The target is a Roadblock/LAMTOR2 domain-containing protein from Plasmodiophoridae.

Target sequence: MWCCRRPAGLSAQVSRQIQAKLREIETVFPRTVVSCIVTQTGELIAQQVKPDQERVDDLVLPIAQLKRAAEQFGSTLNQSSCPVVHLRGNRVMFSCYELGDHLLAFYTDMSGVDLMTYDTADADSRMGFIIADLRLLFQNLSI

Starting minibinder: SRRVKIPLDANDDFPELEGDPALAQFAYAALVVANYLFRRDRERAGERQRFLVEVDLDAVEAAQ

Predicted structure:
């Protein structure tokens, strides 16, 4: 069972819809361990953590800084809109996507998968549908 | 779509990035996140861990 923290100002129904969409990430990246939605100023909007896993509160600012650094780097290449970042370690992958003015970030235990050859281009296309659904939920909340 | 791949070392060693301060700042920010997220796996493995950092500059635009 996911351990959920609801931010202030969200209805229980909307929070459940967000949590359901966060769980859908596992259809793209198997064994997602932690997922979160954060503001660019480092505020945690939503989080799902599997039981017995570390929370991501201390990572929120580093994640926001990573995304801004990726945008600045991309701008030097004249292609800075909507960058996606993947960090491929030996057994785990971390991914960060833009979600309107917010950031969607998660990490996945990829044990048993050849992480260096995992097709992130296909994964990014499939994540596009999850991100679009999340954008609609946030548009209805004006956040 | 343009993908940039940057191999990094978990011990804060990274490829020579001369003449590209924005790339160096991005690589450093990525290492901060990687060290935080993967610390447990690195400590358990007791081995030098390499990271592949990948940026896809256009991957999500089509979904908007």
């Amino acid at each position: 069972m996911w351990c959920c923290r609801r931010p202030a100002g969200l209805s229980a129904q909307v929070s459940r819809q967000i949590q359901a969409k966060l769980r859908e990430i596992e259809t793209v990246f198997p064994r997602t361990v932690v997922s979160c939605i954060v503001t660019q100023t480092g505020e945690l909007i939503a989080q799902q953590v599997k039981p017995d896993q570390e929370r991501v509160d201390d990572l929120v600012l580093p994640i926001a800084q990573l995304k801004r650094a990726a945008e600045q780097f991309g701008s030097t290449l004249n292609q800075s809109s909507c960058p996606v970042v993947h960090l491929r370690g030996n057994r785990v992958m971390f991914s960060c996507y833009e979600l309107g003015d917010h950031l969607l970030a998660f990490y996945t235990d990829m044990s048993g998968v050849d992480l260096m050859t995992y097709d992130t281009a296909d994964a990014d296309s499939r994540m596009g549908f999850i991100i679009a659904d999340l954008r609609l939920l946030f548009q209805n909340l004006s956040i | 779509s343009r993908r940039v791949k940057i191999p990094l070392d978990a011990n804060d060693d990274f490829p020579e990035l001369e003449g590209d301060p924005a790339l160096a700042q991005f690589a450093y920010a990525a290492l901060v996140v990687a060290n935080y997220l993967f610390r447990r796996d690195r400590e358990r493995a007791g081995e030098r861990q390499r990271f592949l950092v990948e940026v896809d500059l256009d991957a999500v635009e089509a979904a908007q």

Nothing here is measured in an assay: all structures and effects on binding are model predictions.

When D41T is introduced into the starting design, predicted binding is essentially unchanged. The binder's Asp41, in its first helix, only grazes target Arg91 and Val92, while threonine packs against Val92 and Tyr107. The closer fit brings no clear advantage, so the starting design remains the reference, the best design so far and the basis for the next.

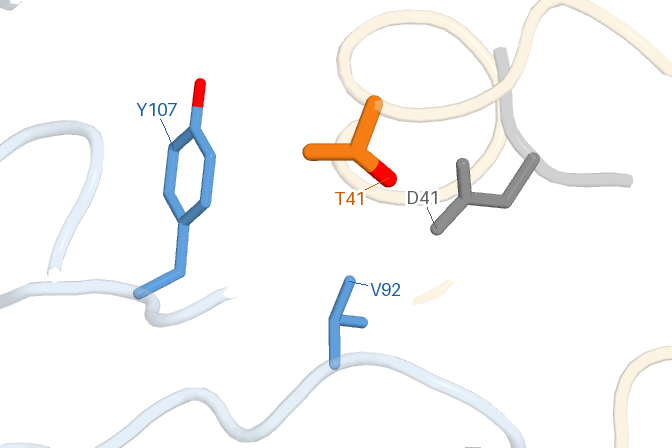
D41T beside target Val92 and Tyr107, with the old binder laid onto the new pose, the old side chain gray, the new one orange and target residues blue. Each close-up shows one of several predicted models, with close polar atoms joined by dashes; only those that persist from model to model count as bonds in the text.

The next design combines D20K, F26L, F38Y and L52Y, and is predicted to bind as tightly as the reference. In the first helix, Leu26 keeps the phenylalanine's contacts with target Ala69, Ala70 and Phe73 but no longer reaches Leu66 or Val85. Tyr38 loses target Val92, Tyr52 keeps only its backbone hydrogen bond to Arg88, and Lys20 makes no steady contact. New polar contacts elsewhere may compensate. The reference stays.

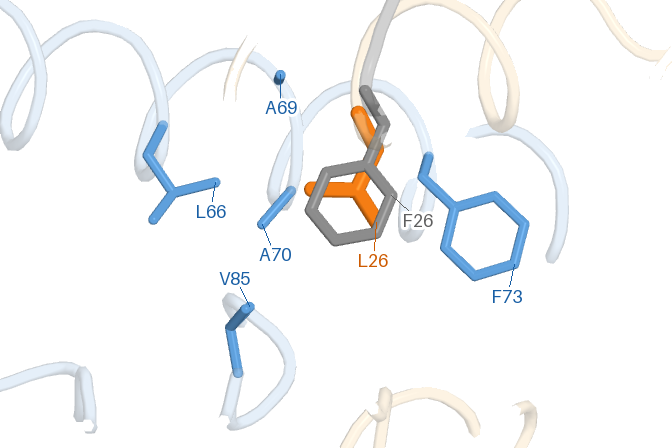
F26L among target Leu66, Ala69, Ala70, Phe73 and Val85.

The D12P, A29E variant is likely to bind about as well as the reference. Binder loop position 12 has no lasting target contact as either residue. In the first helix, Ala29 touches only target Leu66, whereas glutamate extends to Gln65 and Ala69 too. There is apparently room for a long side chain, but neither substitution is kept.

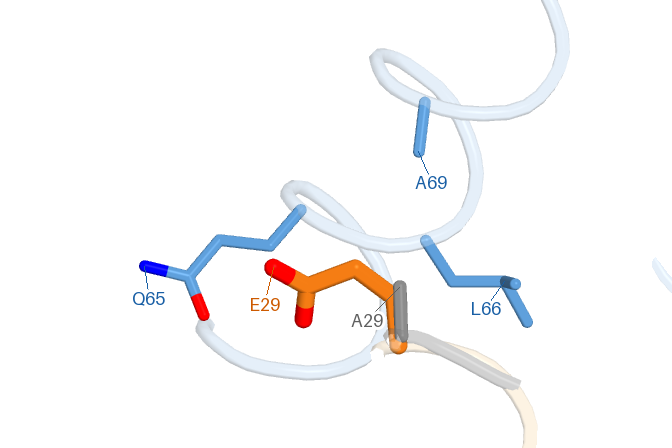
A29E with target Gln65, Leu66 and Ala69.

Now compare V32I, L52Q, D56V and L57Q with the reference: predicted binding is the same. Ile32 still rests on target Pro62. In the binder's second strand, Gln52 and Val56 preserve backbone hydrogen bonds to target Arg88 and Val84, bonds that need no particular side chain. Val56 adds packing on Val84, while Gln57 gives up the leucine's contacts with Leu77, Gln79 and Pro83. Gains and losses may cancel, and the reference is unchanged.

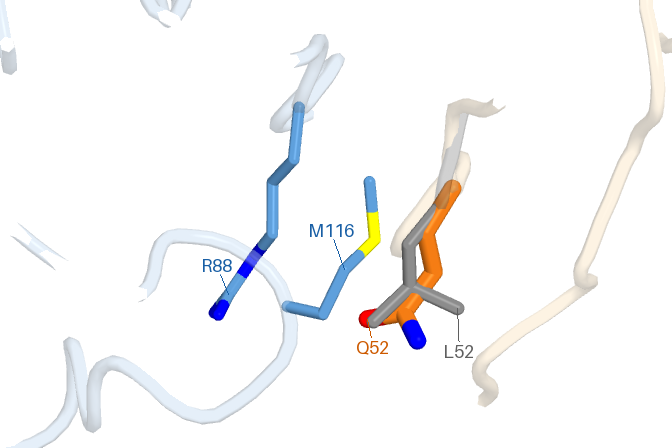
L52Q next to target Arg88 and Met116.

With L37F, F38Y, D41N and R50A, predicted binding stays essentially level. In the binder's first helix, Phe37 covers target Leu59, Phe94 and Tyr107 as leucine does, suggesting that this hydrophobic patch accepts either shape. Tyr38 retains target Val92, Asn41 adds packing there and a hydrogen bond to Tyr107, and position 50 stays peripheral. None is carried forward.

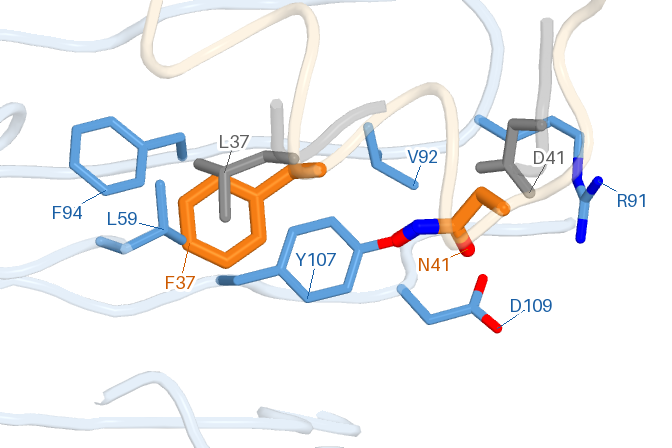
L37F and D41N near target Leu59, Arg91, Val92, Phe94 and Tyr107.

Pairing R42G with E54D gives a design expected to bind as tightly as the reference. Binder loop position 42 has no steady contact before or after. In the second strand, the shorter Asp54 keeps the backbone bond to target His86 and the salt bridge to Arg88, but loses the hydrogen bond to Thr120, which therefore looks dispensable. The reference stands.

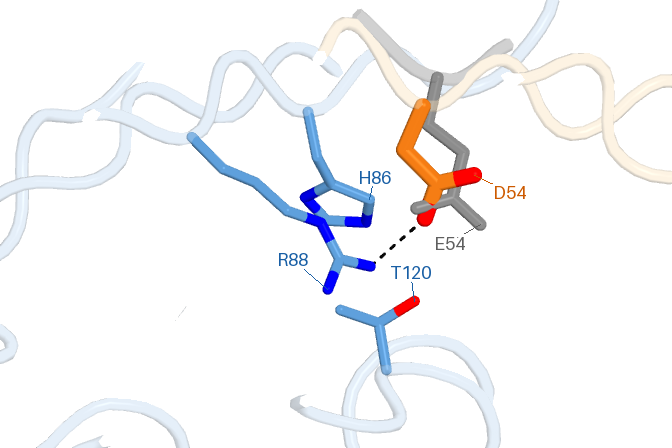
E54D with target His86, Arg88 and Thr120.

The A22E, V55I variant probably binds about as well as the reference. Glu22, in the binder's first helix, adds target Gln72 and Thr76 to the alanine's contact with Phe73. In the second strand, Ile55 trades target Pro83 for Ala70. Touching more of the target does not guarantee a benefit, and the pair is set aside.

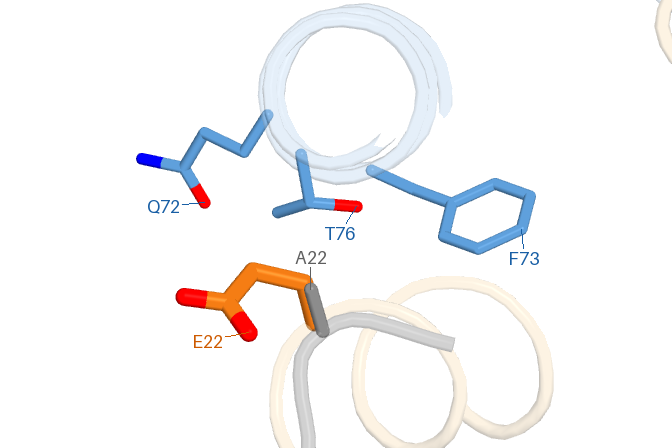
A22E beside target Gln72, Phe73 and Thr76.

Set D41Q and Q49L against the reference, and the two designs are predicted to bind alike. Gln41 improves on the aspartate's glancing contact, packing on target Val92 and hydrogen bonding to Tyr107 and, through its backbone, Arg91. Leu49, in a binder loop, loses target Asn90. One may offset the other, and neither is retained.

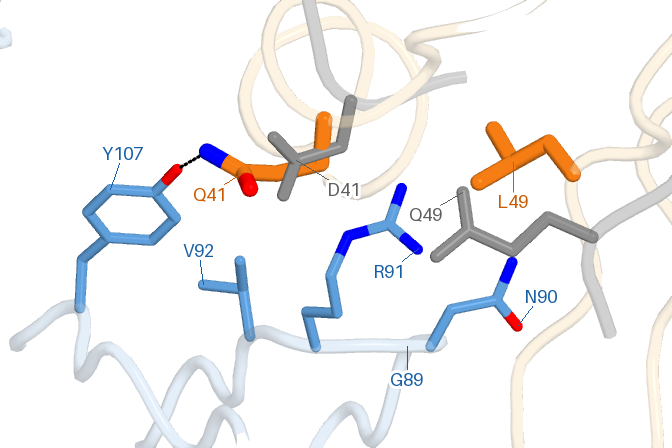
D41Q and Q49L near target Asn90, Arg91, Val92 and Tyr107.

When R42G and L57F enter the reference, predicted binding improves. Gly42 only brushes target Arg91. Just beyond the binder's second strand, Phe57 keeps the leucine's contacts with target Gln79 and Pro83, exchanges Leu77 for Gly74, and gains a backbone hydrogen bond to Ser81. A flat ring can lie close against glycine, which has no side chain. Since R42G has already appeared without benefit, phenylalanine is the likelier cause, though it is not tested alone. This design becomes the reference.

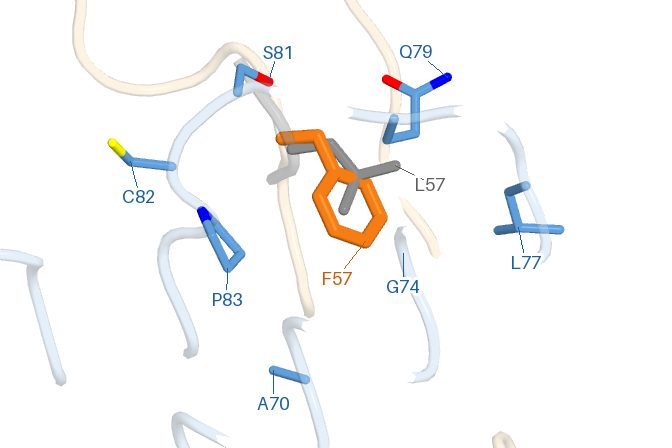
L57F among target Gly74, Leu77, Gln79, Ser81 and Pro83.

Next come L37R and F57L, which yield a looser predicted binder than the reference. Arg37 keeps target Tyr107 but loses Leu59 and Phe94, placing a charge at a hydrophobic patch. Restoring Leu57 regains target Leu77 but gives up Gly74 and the bond to Ser81. Either change could explain the decline, and both are dropped.

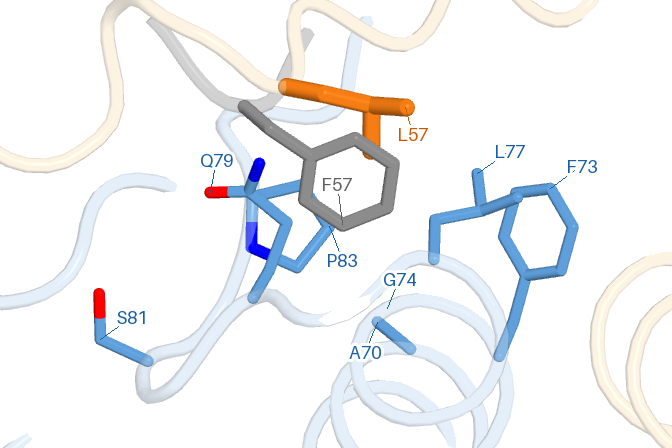
F57L with target Gly74, Leu77, Gln79, Ser81 and Pro83.

The L23V, F26Y, F38H, F57Y variant is likely to bind far less avidly than the reference. The model cannot place it on the target with confidence, so there are no new contacts to read. In the reference, binder Leu23 meets target Phe73, Phe26 sits among Leu66, Ala69, Ala70, Phe73 and Val85, Phe38 covers Leu87 and Val92, and Phe57 lies against Gly74. Making three packed rings more polar may be costly, but no single substitution can be blamed. The reference is kept.

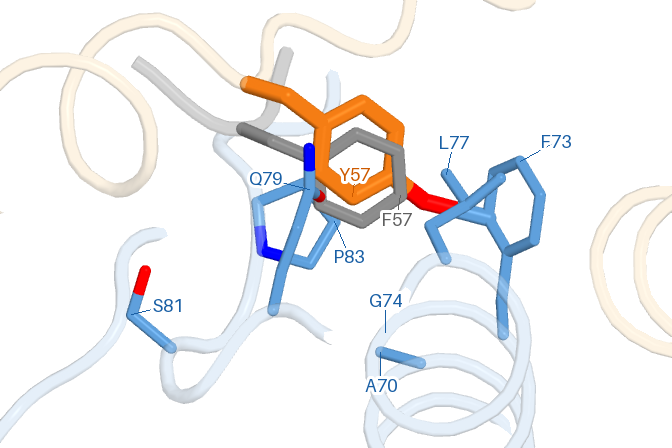
F57Y and target Phe73, Gly74, Gln79, Ser81 and Pro83.

Take A34M and E54D versus the reference: the variant is predicted to bind tighter. In the binder's first helix, Ala34 scarcely reaches target Leu87, while the long, flexible methionine packs against it. Asp54 keeps the bonds to target His86 and Arg88 and adds packing on His86. E54D brings no gain in its earlier pairing, so the new hydrophobic contact is the more plausible explanation. Both substitutions pass into the new reference.

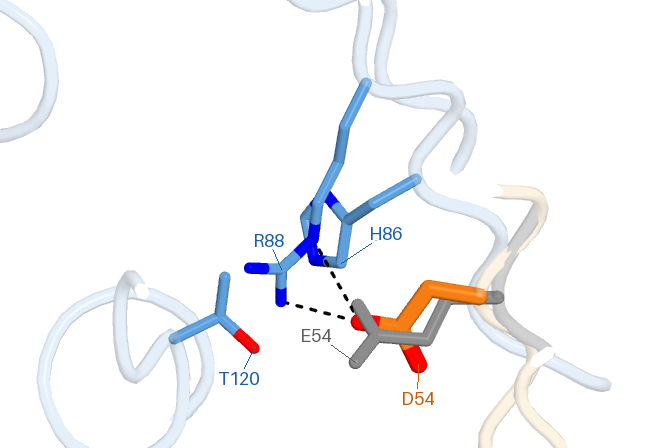
E54D beside target His86, Arg88 and Thr120.

Introducing E47R and F57W leaves predicted binding essentially where it is. Trp57 keeps the phenylalanine's contacts and adds target Phe73 and Leu77, so the site appears to accept a larger ring. Arg47, in a binder loop, forfeits the glutamate's hydrogen bond to target Asn90 and salt bridge to Arg91. That loss could mask a gain from tryptophan, and neither is adopted.

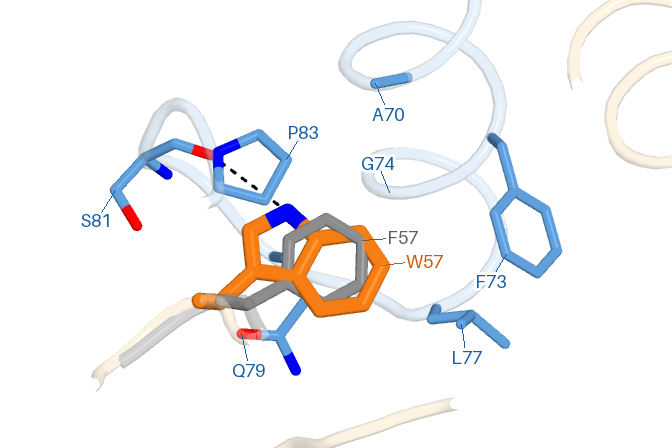
F57W among target Phe73, Gly74, Leu77, Gln79, Ser81 and Pro83.

D41T is now evaluated alone on the current reference, and the result is a tighter predicted binder. Thr41 keeps the packing on target Val92 but gives up the salt bridge that Asp41 now makes with Arg91. Nearby, binder Arg40 gains a hydrogen bond to the backbone of target Glu54. The contacts do not fully explain the improvement. The same substitution is neutral in the starting design, so its value evidently depends on its surroundings. Thr41 joins the reference.

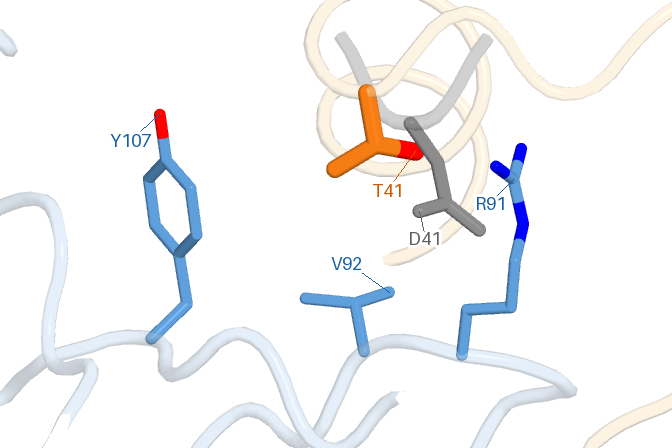
D41T with target Arg91, Val92 and Tyr107.

The E18R, A29R variant is expected to bind about as well as the reference. Binder loop position 18 makes no steady contact either way. Arg29 extends beyond the alanine's contact with target Leu66 to pack on Ala69 and Gln65, also hydrogen bonding to the latter. As with glutamate here, extra reach brings no clear gain, and the reference stays.

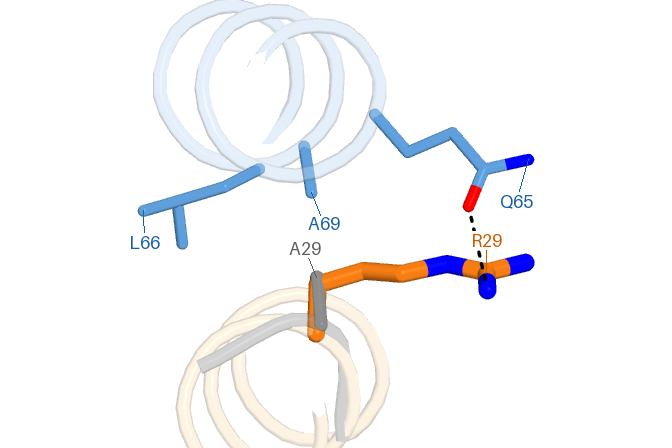
A29R beside target Gln65, Leu66 and Ala69.

Weigh A24M, A29R, Y36E and V55A against the reference, and the variant binds tighter in the model. Position 24 has no steady target contact, Arg29 again bonds to target Gln65, and Ala55 keeps Pro83 but loses Val85. Glu36 retains the tyrosine's packing on target Leu59, yet sits near the like charges of target Glu54 and Asp58. Binder Arg39 takes over from Arg40 in bridging to that Glu54, and Arg40 packs on Leu59. This rearrangement may help, but no substitution can be credited individually. All four enter the reference.

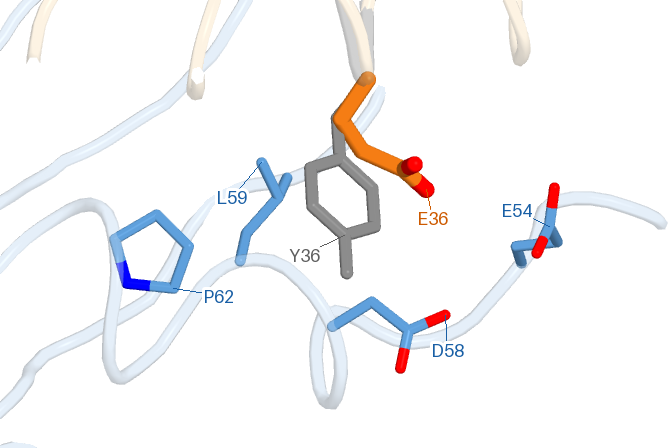
Y36E near target Glu54, Asp58, Leu59 and Pro62.

When M34G and E36S are introduced, predicted binding weakens. Gly34 and Ser36 barely reach target Leu87 and Leu59, against which their predecessors pack, and binder Ala30 and Val32 lose contacts too. Glycine also tends to destabilize helices. Lost packing seems to outweigh any relief of charge repulsion, so the reference is retained.

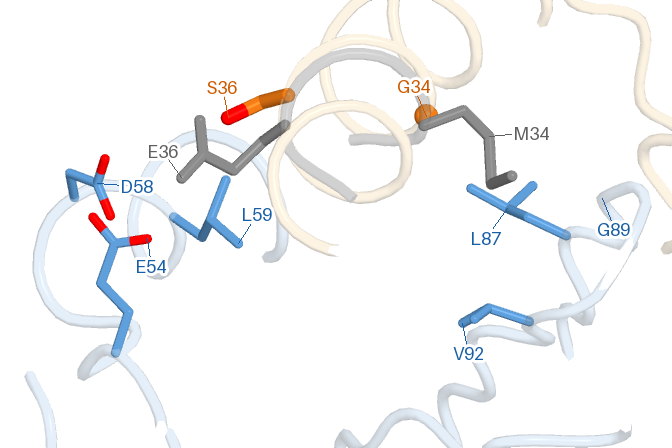
E36S and M34G with target Glu54, Asp58, Leu59 and Leu87.

The design carrying A30L and D56S is predicted to be a looser binder than the reference. Ala30, in the first helix, packs on target Leu87, whereas leucine meets Leu66 instead, and binder Val33 loses Leu87 as well. Ser56 preserves the backbone bond to target Val84 and removes a like charge near Asp124. Crowding by leucine is a plausible cause, although serine may contribute. Neither is kept.

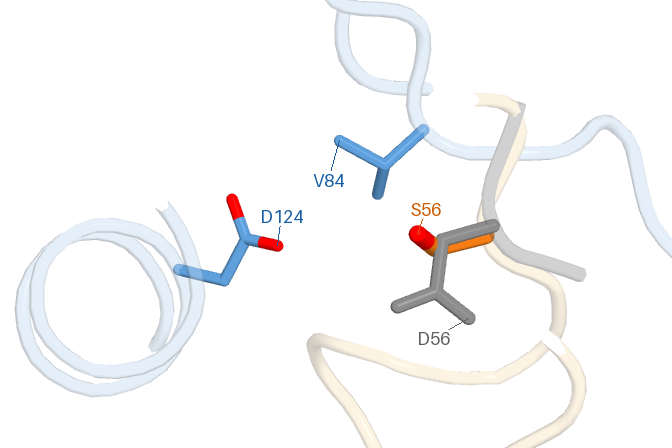
D56S beside target Val84 and Asp124.

The E36D, D54E variant is likely to bind about as well as the reference. Asp36 still packs on target Leu59, and the binder's Glu54 keeps the aspartate's contacts with His86 and Arg88. Either acid seems to serve at both positions, and the reference is unchanged.

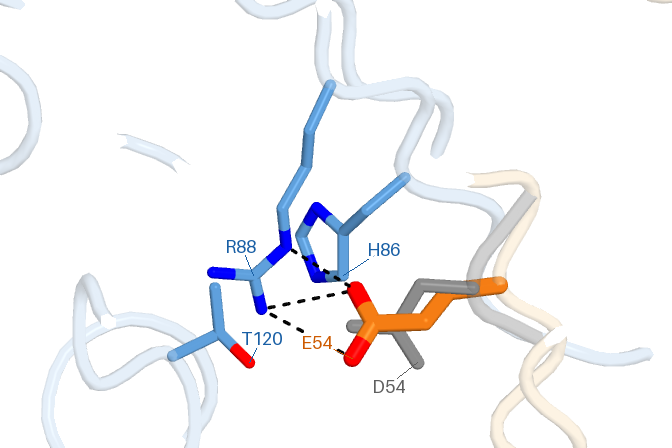
D54E with target His86, Arg88 and Thr120.

The best design overall carries A24M, A29R, A34M, Y36E, D41T, R42G, E54D, V55A and L57F. It has a confidently modelled interface and is predicted to bind far better than the start.

Final sequence: SRRVKIPLDANDDFPELEGDPALMQFAYRALVVMNELFRRTGERAGERQRFLVDADFDAVEAAQ

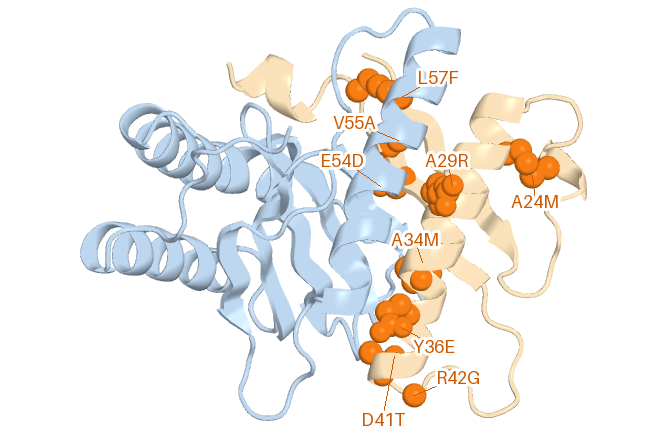
The final complex, with the target pale blue, the binder pale orange and side chains that differ from the start as orange spheres.

For this target, the predictions favor a hydrophobic helix face beside a paired strand. On the binder's helix, Leu23 and Phe26 meet target Phe73, Val33 covers Pro62, Leu66, Leu87 and Phe94, and leucine or phenylalanine at 37 meets Leu59, Phe94 and Tyr107. Target Leu87 appears best served by a small residue at binder position 30 and methionine at 34. Threonine at 41 suits target Val92 once the other changes are present.

Binder positions 52, 54 and 56 supply backbone hydrogen bonds to target Arg88, His86 and Val84, with either acid at 54 bridging to Arg88. At 57, the predictions favor phenylalanine, or possibly tryptophan, against target Gly74, Gln79 and Pro83.

They argue against charge at 37, bulk at 30, cutting back 34 and 36 together, and making the rings at 26, 38 and 57 more polar all at once, though each warning comes from a design with several substitutions.